Shaping a minibinder against a cupin barrel

The target is a Cupin 2 conserved barrel domain protein from Chloroflexales: MNIEEVLHKVQHDGPATSINSEQLNVNLLHLSQGASIPQHINDELDVLFVVIQGTCKLFVDNQTTVLRTGMAAVVPAGRVRALRCTIGPLVYLTCHRRRAPLMPKIPERN

The starting binder is a helical miniprotein of 91 residues: MSEKIKITKKILEELKKEPSKLKSEIVDKLFKLIKEAVKERVKDKKYAEKFYELIKEIKKEAILYLGGERNDLLEIIEILEKIIEEVEKEQ

Computed backbone of the complex, before any changes:
Amino acid sequence: MNIEEVLHKVQHDGPATSINSEQLNVNLLHLSQGASIPQHINDELDVLFVVIQGTCKLFVDNQTTVLRTGMAAVVPAGRVRALRCTIGPLVYLTCHRRRAPLMPKIPERN
Amino acid sequence: MSEKIKITKKILEELKKEPSKLKSEIVDKLFKLIKEAVKERVKDKKYAEKFYELIKEIKKEAILYLGGERNDLLEIIEILEKIIEEVEKEQ
């Protein structure tokens, strides 16, 4: 992954590129100013967030942290989180361990 | 084929080709369409509830993907395609 090359190409919000291994998933994301990731919970994973460019507010339960270029935070599993780009464009990296594949029980007639 | 199933399949095919098009608004639209397709076609209330619970769980995964807390949108898309296939068999 060459972050400078990705920054030149990215024009839309959300995940831009990723690096994956048997143990780690690493994602690079882009958000325009004012865009956000809605409130959610990750029940399984701690997630590392690293801001590459721009500034965001990271909401974790009842706390807010401002992250700007070069700053990092880890959000533990089970915490409510949301993220808002306050000074765009926001480019940030996430890293977490690999999850097991989804194994849903698709309803069927029997 | 119901109109909602047709639109859902088109959205899923577009996302397979261009995953970057997935945004919060598209997640809301997609999952609303799928729930409505279940409501229209699955008459057995207990059977429909199984779909609603699964759809709720998969929506959570889509939001994790949008935030970089889950990789592999294709896995999510494939599950949604299987749901629609089963719903399509009703009525």

The site spans the target's barrel strands and its proline-rich tail. The binder's third helix and the following loop meet the strands around His40 and Thr94, while its third and fourth helices meet the tail, from Arg99 to Arg109. Structures and outcomes here are all computed, with each effect judged from a modelled interface and none measured. Every trial modifies the best binder so far, which we call the reference.

We begin with E61D and G67P. The binder's Glu61 forms a salt bridge with the target's Arg99 and touches Leu102, while Gly67 grazes the barrel near Leu29 and Tyr92. The pair is predicted to destabilize the complex severely, and no reliable pose emerges. Proline may distort the end of the helix, though the shorter acid could contribute.

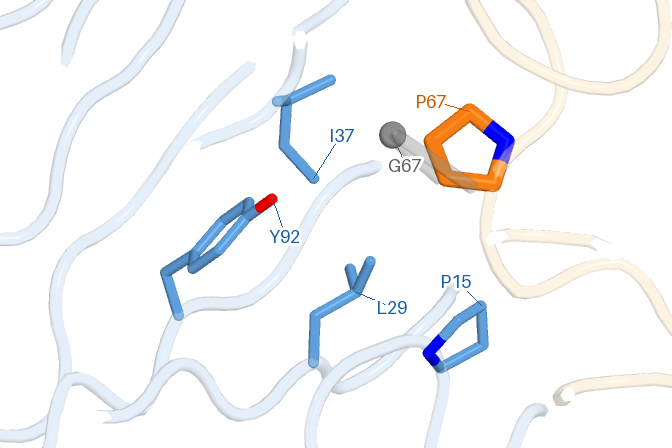
G67P laid onto the reference pose, with the old side chain gray, the new one orange, and the target's Pro15, Leu29, Ile37 and Tyr92 blue. In every panel, a dashed line is a polar contact in that particular model; the text counts only contacts that most of the models share.

Next come S20D, G68F and E90N. Ser20 touches the target's His12, Gly68 makes backbone hydrogen bonds to Asn27, Thr94 and His96, and Glu90 pairs with Arg109. This variant ranks far worse. Phe68 reaches the target's Ile37, Phe49 and Arg81 but keeps only the Thr94 bond, and Asn90 loses the salt bridge. The ring may displace its neighbor Glu69, which loses packing against Phe49 and Arg81.

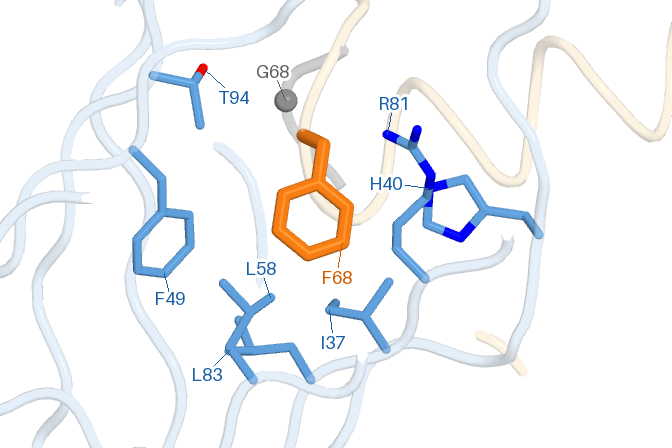
G68F with target residues including Ile37, His40, Phe49, Arg81 and Thr94.

The third trial combines S24P, F51Y and E86K. Ser24 brushes the target's Pro38, Phe51 rests on Pro107, and Glu86 lies loosely beside Ile106 to Glu108. The set is predicted to improve binding, so it becomes the reference. Pro24 now settles against Pro38, Tyr51 stays on Pro107, and Lys86 touches Ile106 and hydrogen-bonds to the Pro107 backbone. Removing an acid near the target's Glu108 may also help, but no substitution can take the credit alone.

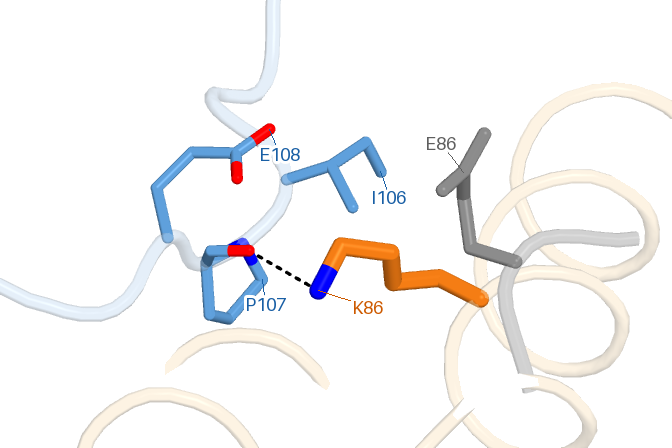
E86K beside the target's Ile106, Pro107 and Glu108.

Now consider K60R, at a lysine that forms a salt bridge with the target's Asp43. The design ranks about the same, and the reference stays. Arginine makes the same bridge, so either positive group seems to serve in this setting.

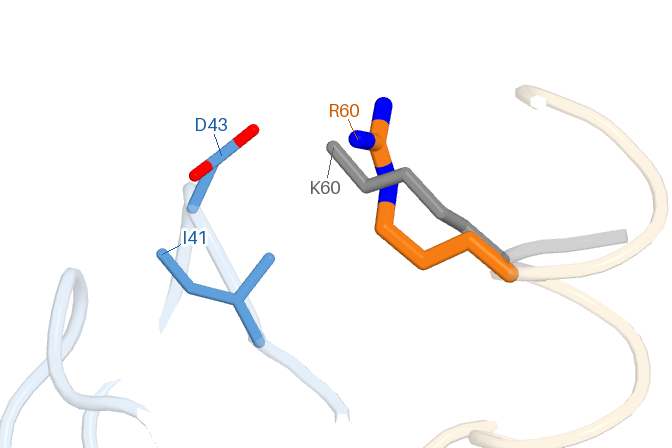
K60R with the target's Ile41 and Asp43.

We then try E61K, E69M and I83L. Glu61 pairs with the target's Arg99, and Ile83 skims Ile106. Glu69 hydrogen-bonds to His40 and Asn42 and forms a salt bridge with Arg81, beside Val47 and Phe49. The combination is computed to be strongly unfavorable. Methionine occupies the same pocket and gains backbone bonds, but cannot replace the carboxylate's interactions. Lys61 gives up the Arg99 bridge, while Leu83 changes little. The lost polar network at 69 is a plausible cause.

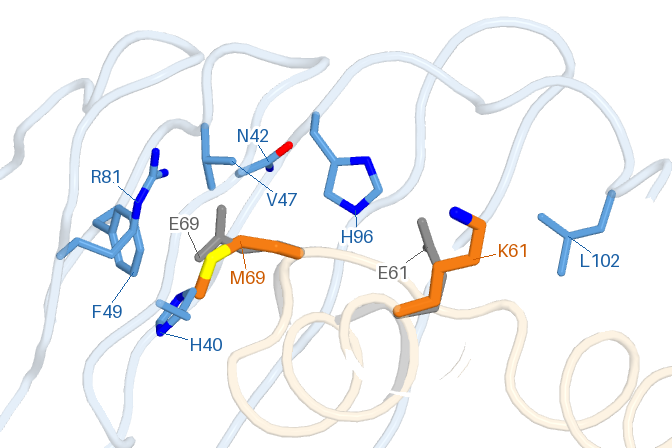
E69M and E61K with target residues including His40, Asn42, Arg81 and Leu102.

The sixth trial pairs Y65T with E69N. Tyr65 lies against the target's Pro15, and Glu69 has its network with His40, Asn42 and Arg81. This variant underperforms badly in silico and cannot be placed with confidence. Asparagine is shorter than glutamate and uncharged, and threonine offers proline no ring to stack against, so either loss could matter.

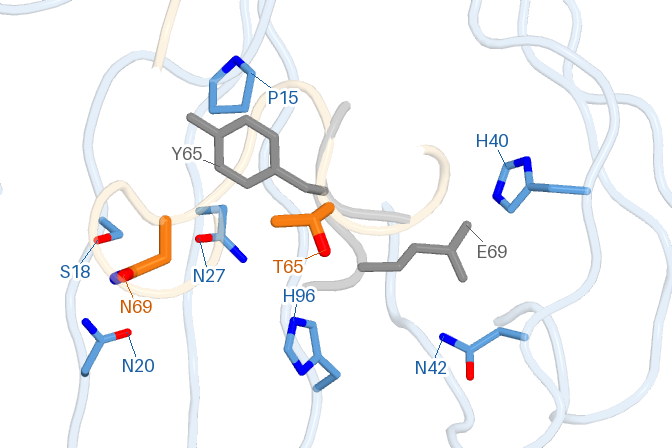
E69N and Y65T laid onto the reference pose, with target residues including Pro15, His40 and Asn42.

Next we test E61Q with I63L. Glu61 contacts the target's Arg99 and Leu102, and Ile63 leans on His40. Together they are predicted to stabilize the complex, and both are carried forward. Leu63 now spans the target's Pro38 and His40, Gln61 keeps Leu102, and the backbone of the binder's Glu69 gains a hydrogen bond to Arg99. Leucine's wider coverage may explain the gain. The salt bridge at 61 appears dispensable, so its loss is unlikely to account for the earlier setbacks by itself.

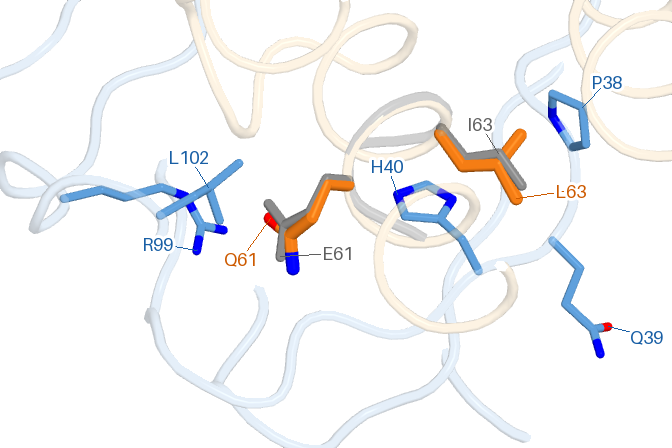
I63L and E61Q with the target's Pro38, Gln39, His40, Arg99 and Leu102.

Y47L replaces a tyrosine that lies along the target's Pro107, Glu108 and Arg109 and hydrogen-bonds to the Pro107 backbone. Predicted binding is essentially unchanged, and we keep tyrosine. Leucine still covers Pro107 and Arg109, and the binder's Lys86 picks up a salt bridge with Glu108. A nonpolar surface may be enough here, or the new bridge may offset the lost bond.

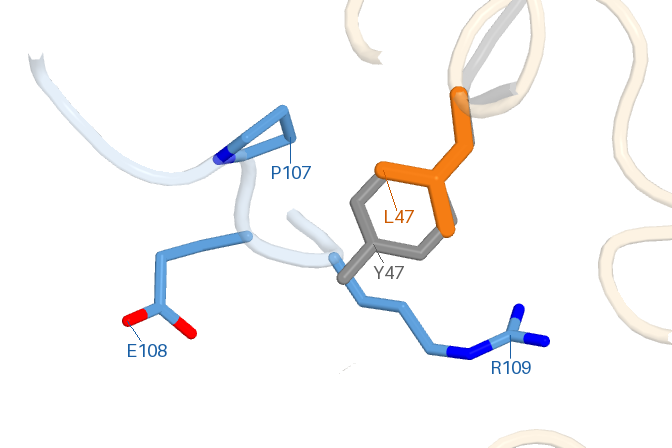
Y47L against the target's Pro107, Glu108 and Arg109.

The ninth trial makes R70L and E75Y. Arg70 rests against the target's Arg99 and Leu102, despite the neighboring positive charges. Glu75 touches Pro101 and Leu102 and hydrogen-bonds to the Leu102 backbone. The pair ranks worse. Leu70 hardly reaches the target, Tyr75 keeps Leu102 but loses Pro101, and the Glu69 backbone lets go of Arg99. Lost packing along the tail may outweigh any relief of repulsion.

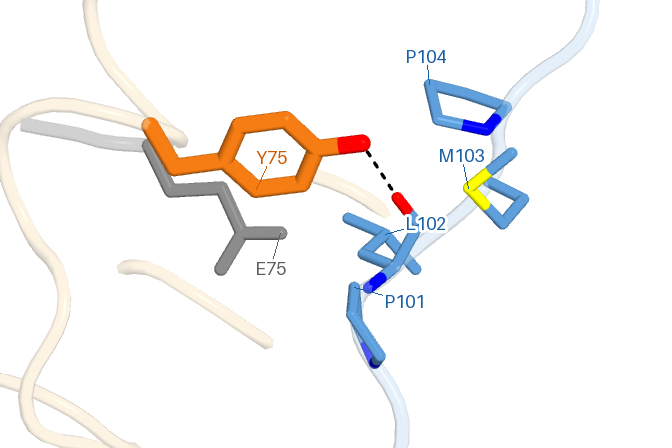
E75Y beside the target's Pro101, Leu102, Met103 and Pro104.

With L66N we alter a leucine that only lightly contacts the target's Pro15, Leu29 and Ile37. The substitution is predicted to impair binding greatly, leaving no trustworthy pose. Such light contacts do not explain so large an effect. Perhaps leucine supports the binder's own helix, or asparagine is costly in these nonpolar surroundings.

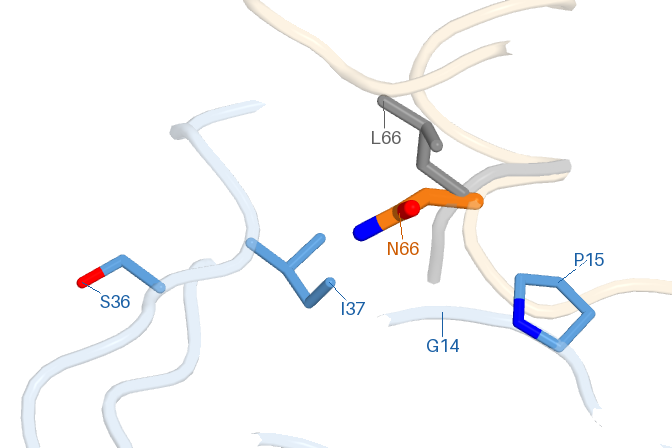
L66N laid onto the reference pose, near the target's Gly14, Pro15, Ser36 and Ile37.

Now take R70W with N71L. Arg70 lies against the target's Arg99 and Leu102, while Asn71 hydrogen-bonds to Asn20 and touches Asn25. The result is computed to be unfavorable. Trp70 keeps Arg99 but loses Leu102, and the Glu69 backbone bond to Arg99 disappears again. Leu71 sits among the target's Asn20, Asn25 and Asn27 with no hydrogen bond to offer, probably a poor match for that polar patch.

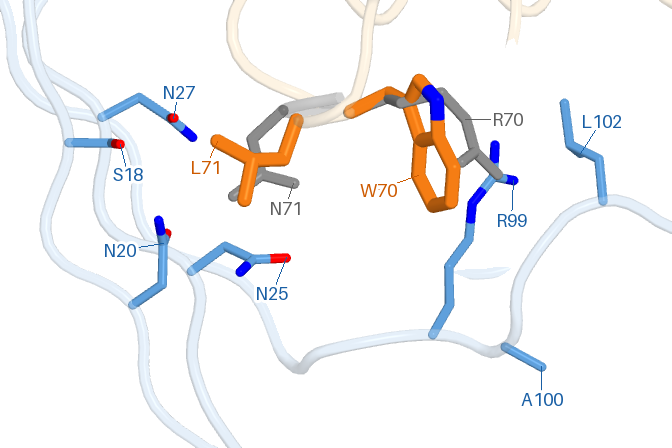
R70W and N71L with target residues including Asn20, Asn25, Asn27, Arg99 and Leu102.

The twelfth trial introduces Y47A and G68A. Tyr47 covers the target's Pro107 to Arg109, and the Gly68 backbone bonds to Asn27 and Thr94. The variant underperforms the reference in silico. Ala47 has no lasting contact, whereas Ala68 keeps both bonds and touches Leu29. Uncovering the tail is the more visible loss, although a methyl group could also strain a loop shaped around glycine.

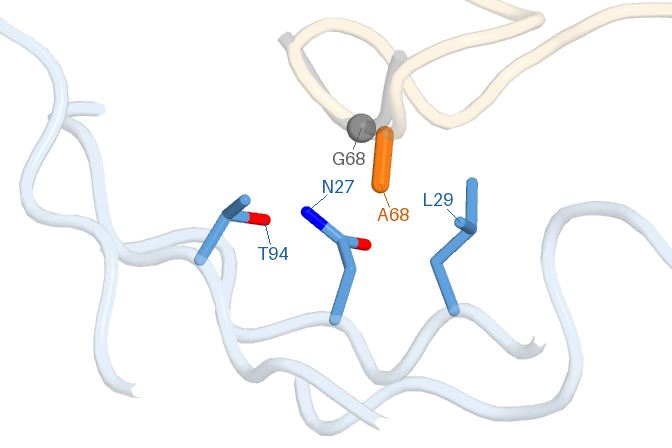
G68A with the target's Asn27, Leu29 and Thr94.

G67Y puts a ring where glycine just skirts the target's Leu29, Ile37, Phe49, Tyr92 and Thr94. It is predicted to destabilize the complex. Tyrosine contacts the target's Ile37, Pro38 and His40, but the binder's Pro24 loses Pro38, and both Leu63 and Leu64 lose His40. The new bulk seems to win its contacts at its neighbors' expense.

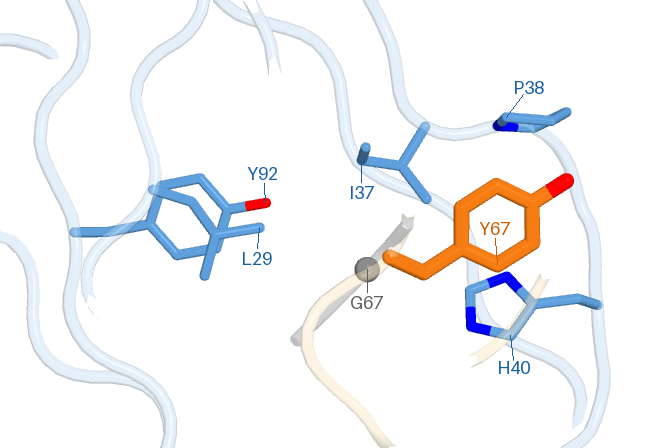
G67Y among the target's Leu29, Ile37, Pro38, His40 and Tyr92.

Next are L64I and R70N. Leu64 sits against the target's His40 and Asn42, and Arg70 against Arg99 and Leu102. This design ranks worse. Ile64 adds contact with Ile41, and Asn70 hydrogen-bonds to Arg99. However, as with leucine and tryptophan at 70, the Leu102 contact and the Glu69 backbone bond to Arg99 vanish. The pattern suggests arginine organizes this region, though each replacement comes with a second substitution.

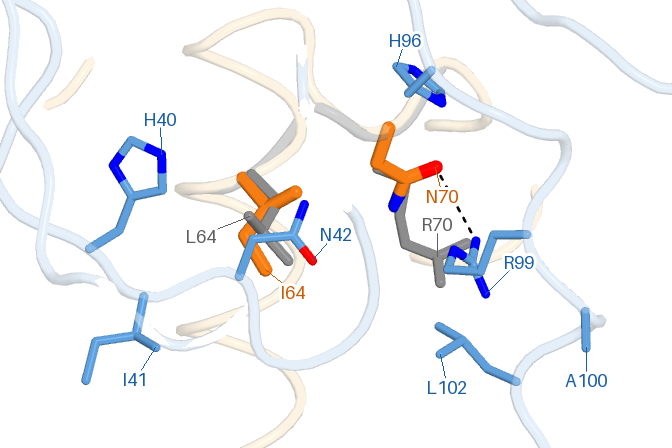
L64I and R70N with target residues including His40, Ile41, Asn42, Arg99 and Leu102.

We return to K60R, now in a reference containing Gln61 and Leu63. Here Lys60 touches the target's Ile41 and pairs with Asp43. The variant outperforms the reference in silico and takes its place. Arg60 hydrogen-bonds to the Ile41 backbone and forms its salt bridge with Glu44. Arginine's broad charged head can serve both partners, and the changed neighbors may permit a geometry it did not adopt earlier.

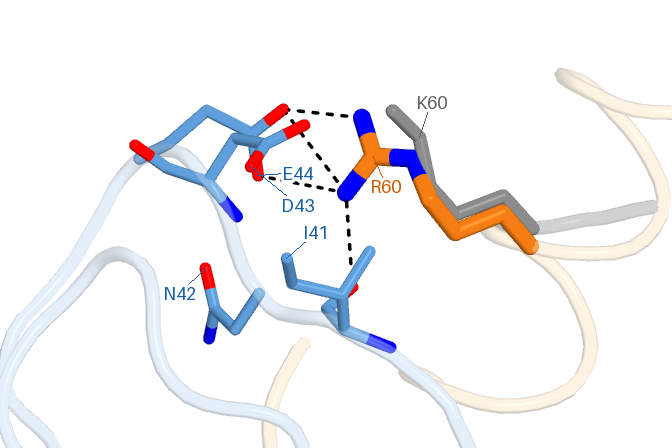
K60R with the target's Ile41, Asn42, Asp43 and Glu44.

Then comes L64I alone, replacing the leucine against the target's His40 and Asn42. It is predicted to impair binding. Isoleucine keeps only Asn42, and the backbone bonds from the binder's Gly67 to Tyr92 and Gly68 to His96 are lost. The contacts differ from those in the paired trial, but both results suggest that branching next to the backbone suits this helical position less well.

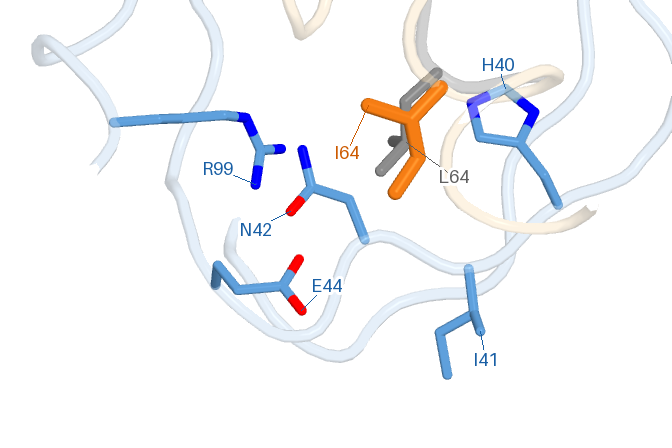
L64I with target residues including His40, Ile41, Asn42 and Glu44.

The seventeenth trial combines G67I and K86W. The Gly67 backbone bonds to the target's Tyr92, while Lys86 touches Ile106 and bonds to the Pro107 backbone. The pair ranks far worse. Ile67 keeps its bond and reaches the target's Ile37, His40 and Phe49, but Gly68 loses His96. Trp86 spreads over Lys105 to Pro107 without the hydrogen bond, and the binder's Lys50 and Leu54 lose the tail. Crowding at either site could be responsible.

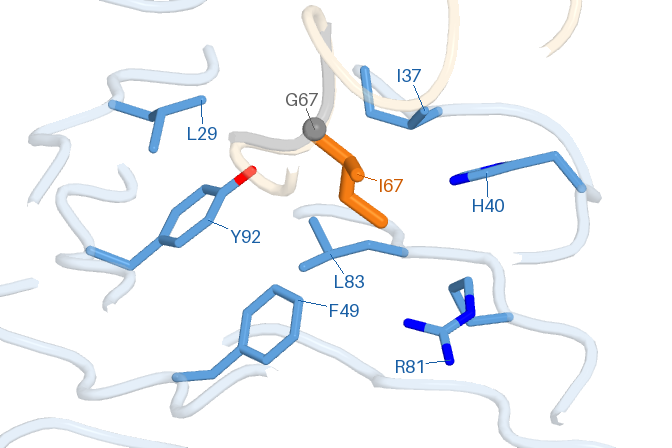
G67I among target residues including Ile37, His40, Phe49 and Tyr92.

The best design overall carries S24P, F51Y, K60R, E61Q, I63L and E86K. It ranks far better than the start, with a confidently predicted interface, and its sequence is: MSEKIKITKKILEELKKEPSKLKPEIVDKLFKLIKEAVKERVKDKKYAEKYYELIKEIKRQALLYLGGERNDLLEIIEILEKIIEKVEKEQ

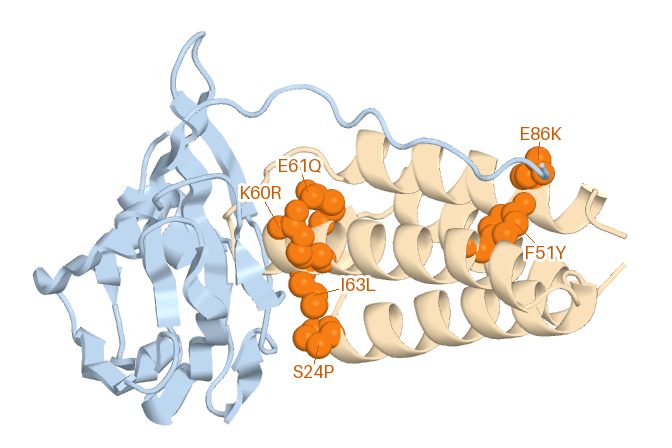
The final complex, with the target pale blue, the binder pale orange, and side chains that differ from the start as orange spheres.

So what does this target want? At the barrel, the predictions favor glycines at binder positions 67 and 68, whose backbones reach the target's strands, followed by a glutamate at 69 for His40, Asn42 and Arg81. They favor leucine at 63, 64 and 66, and arginine at 60 to engage the target's Ile41 and Glu44. Pro24, Tyr65, Arg70 and Asn71 belong to the preferred binder too, though the evidence for them, as for Leu63, Gly68 and Glu69, comes from combined substitutions.

Along the target's tail, the predictions favor nonpolar cover for Leu102, Ile106 and Pro107, with tyrosine or leucine at binder position 47, and with Glu75 and Lys86 bonding to exposed backbone. They argue against bulk at 67 or 68, isoleucine at 64, asparagine at 66, and giving up the charge at 69. In these models, added contacts tend to be a poor bargain when they displace existing ones.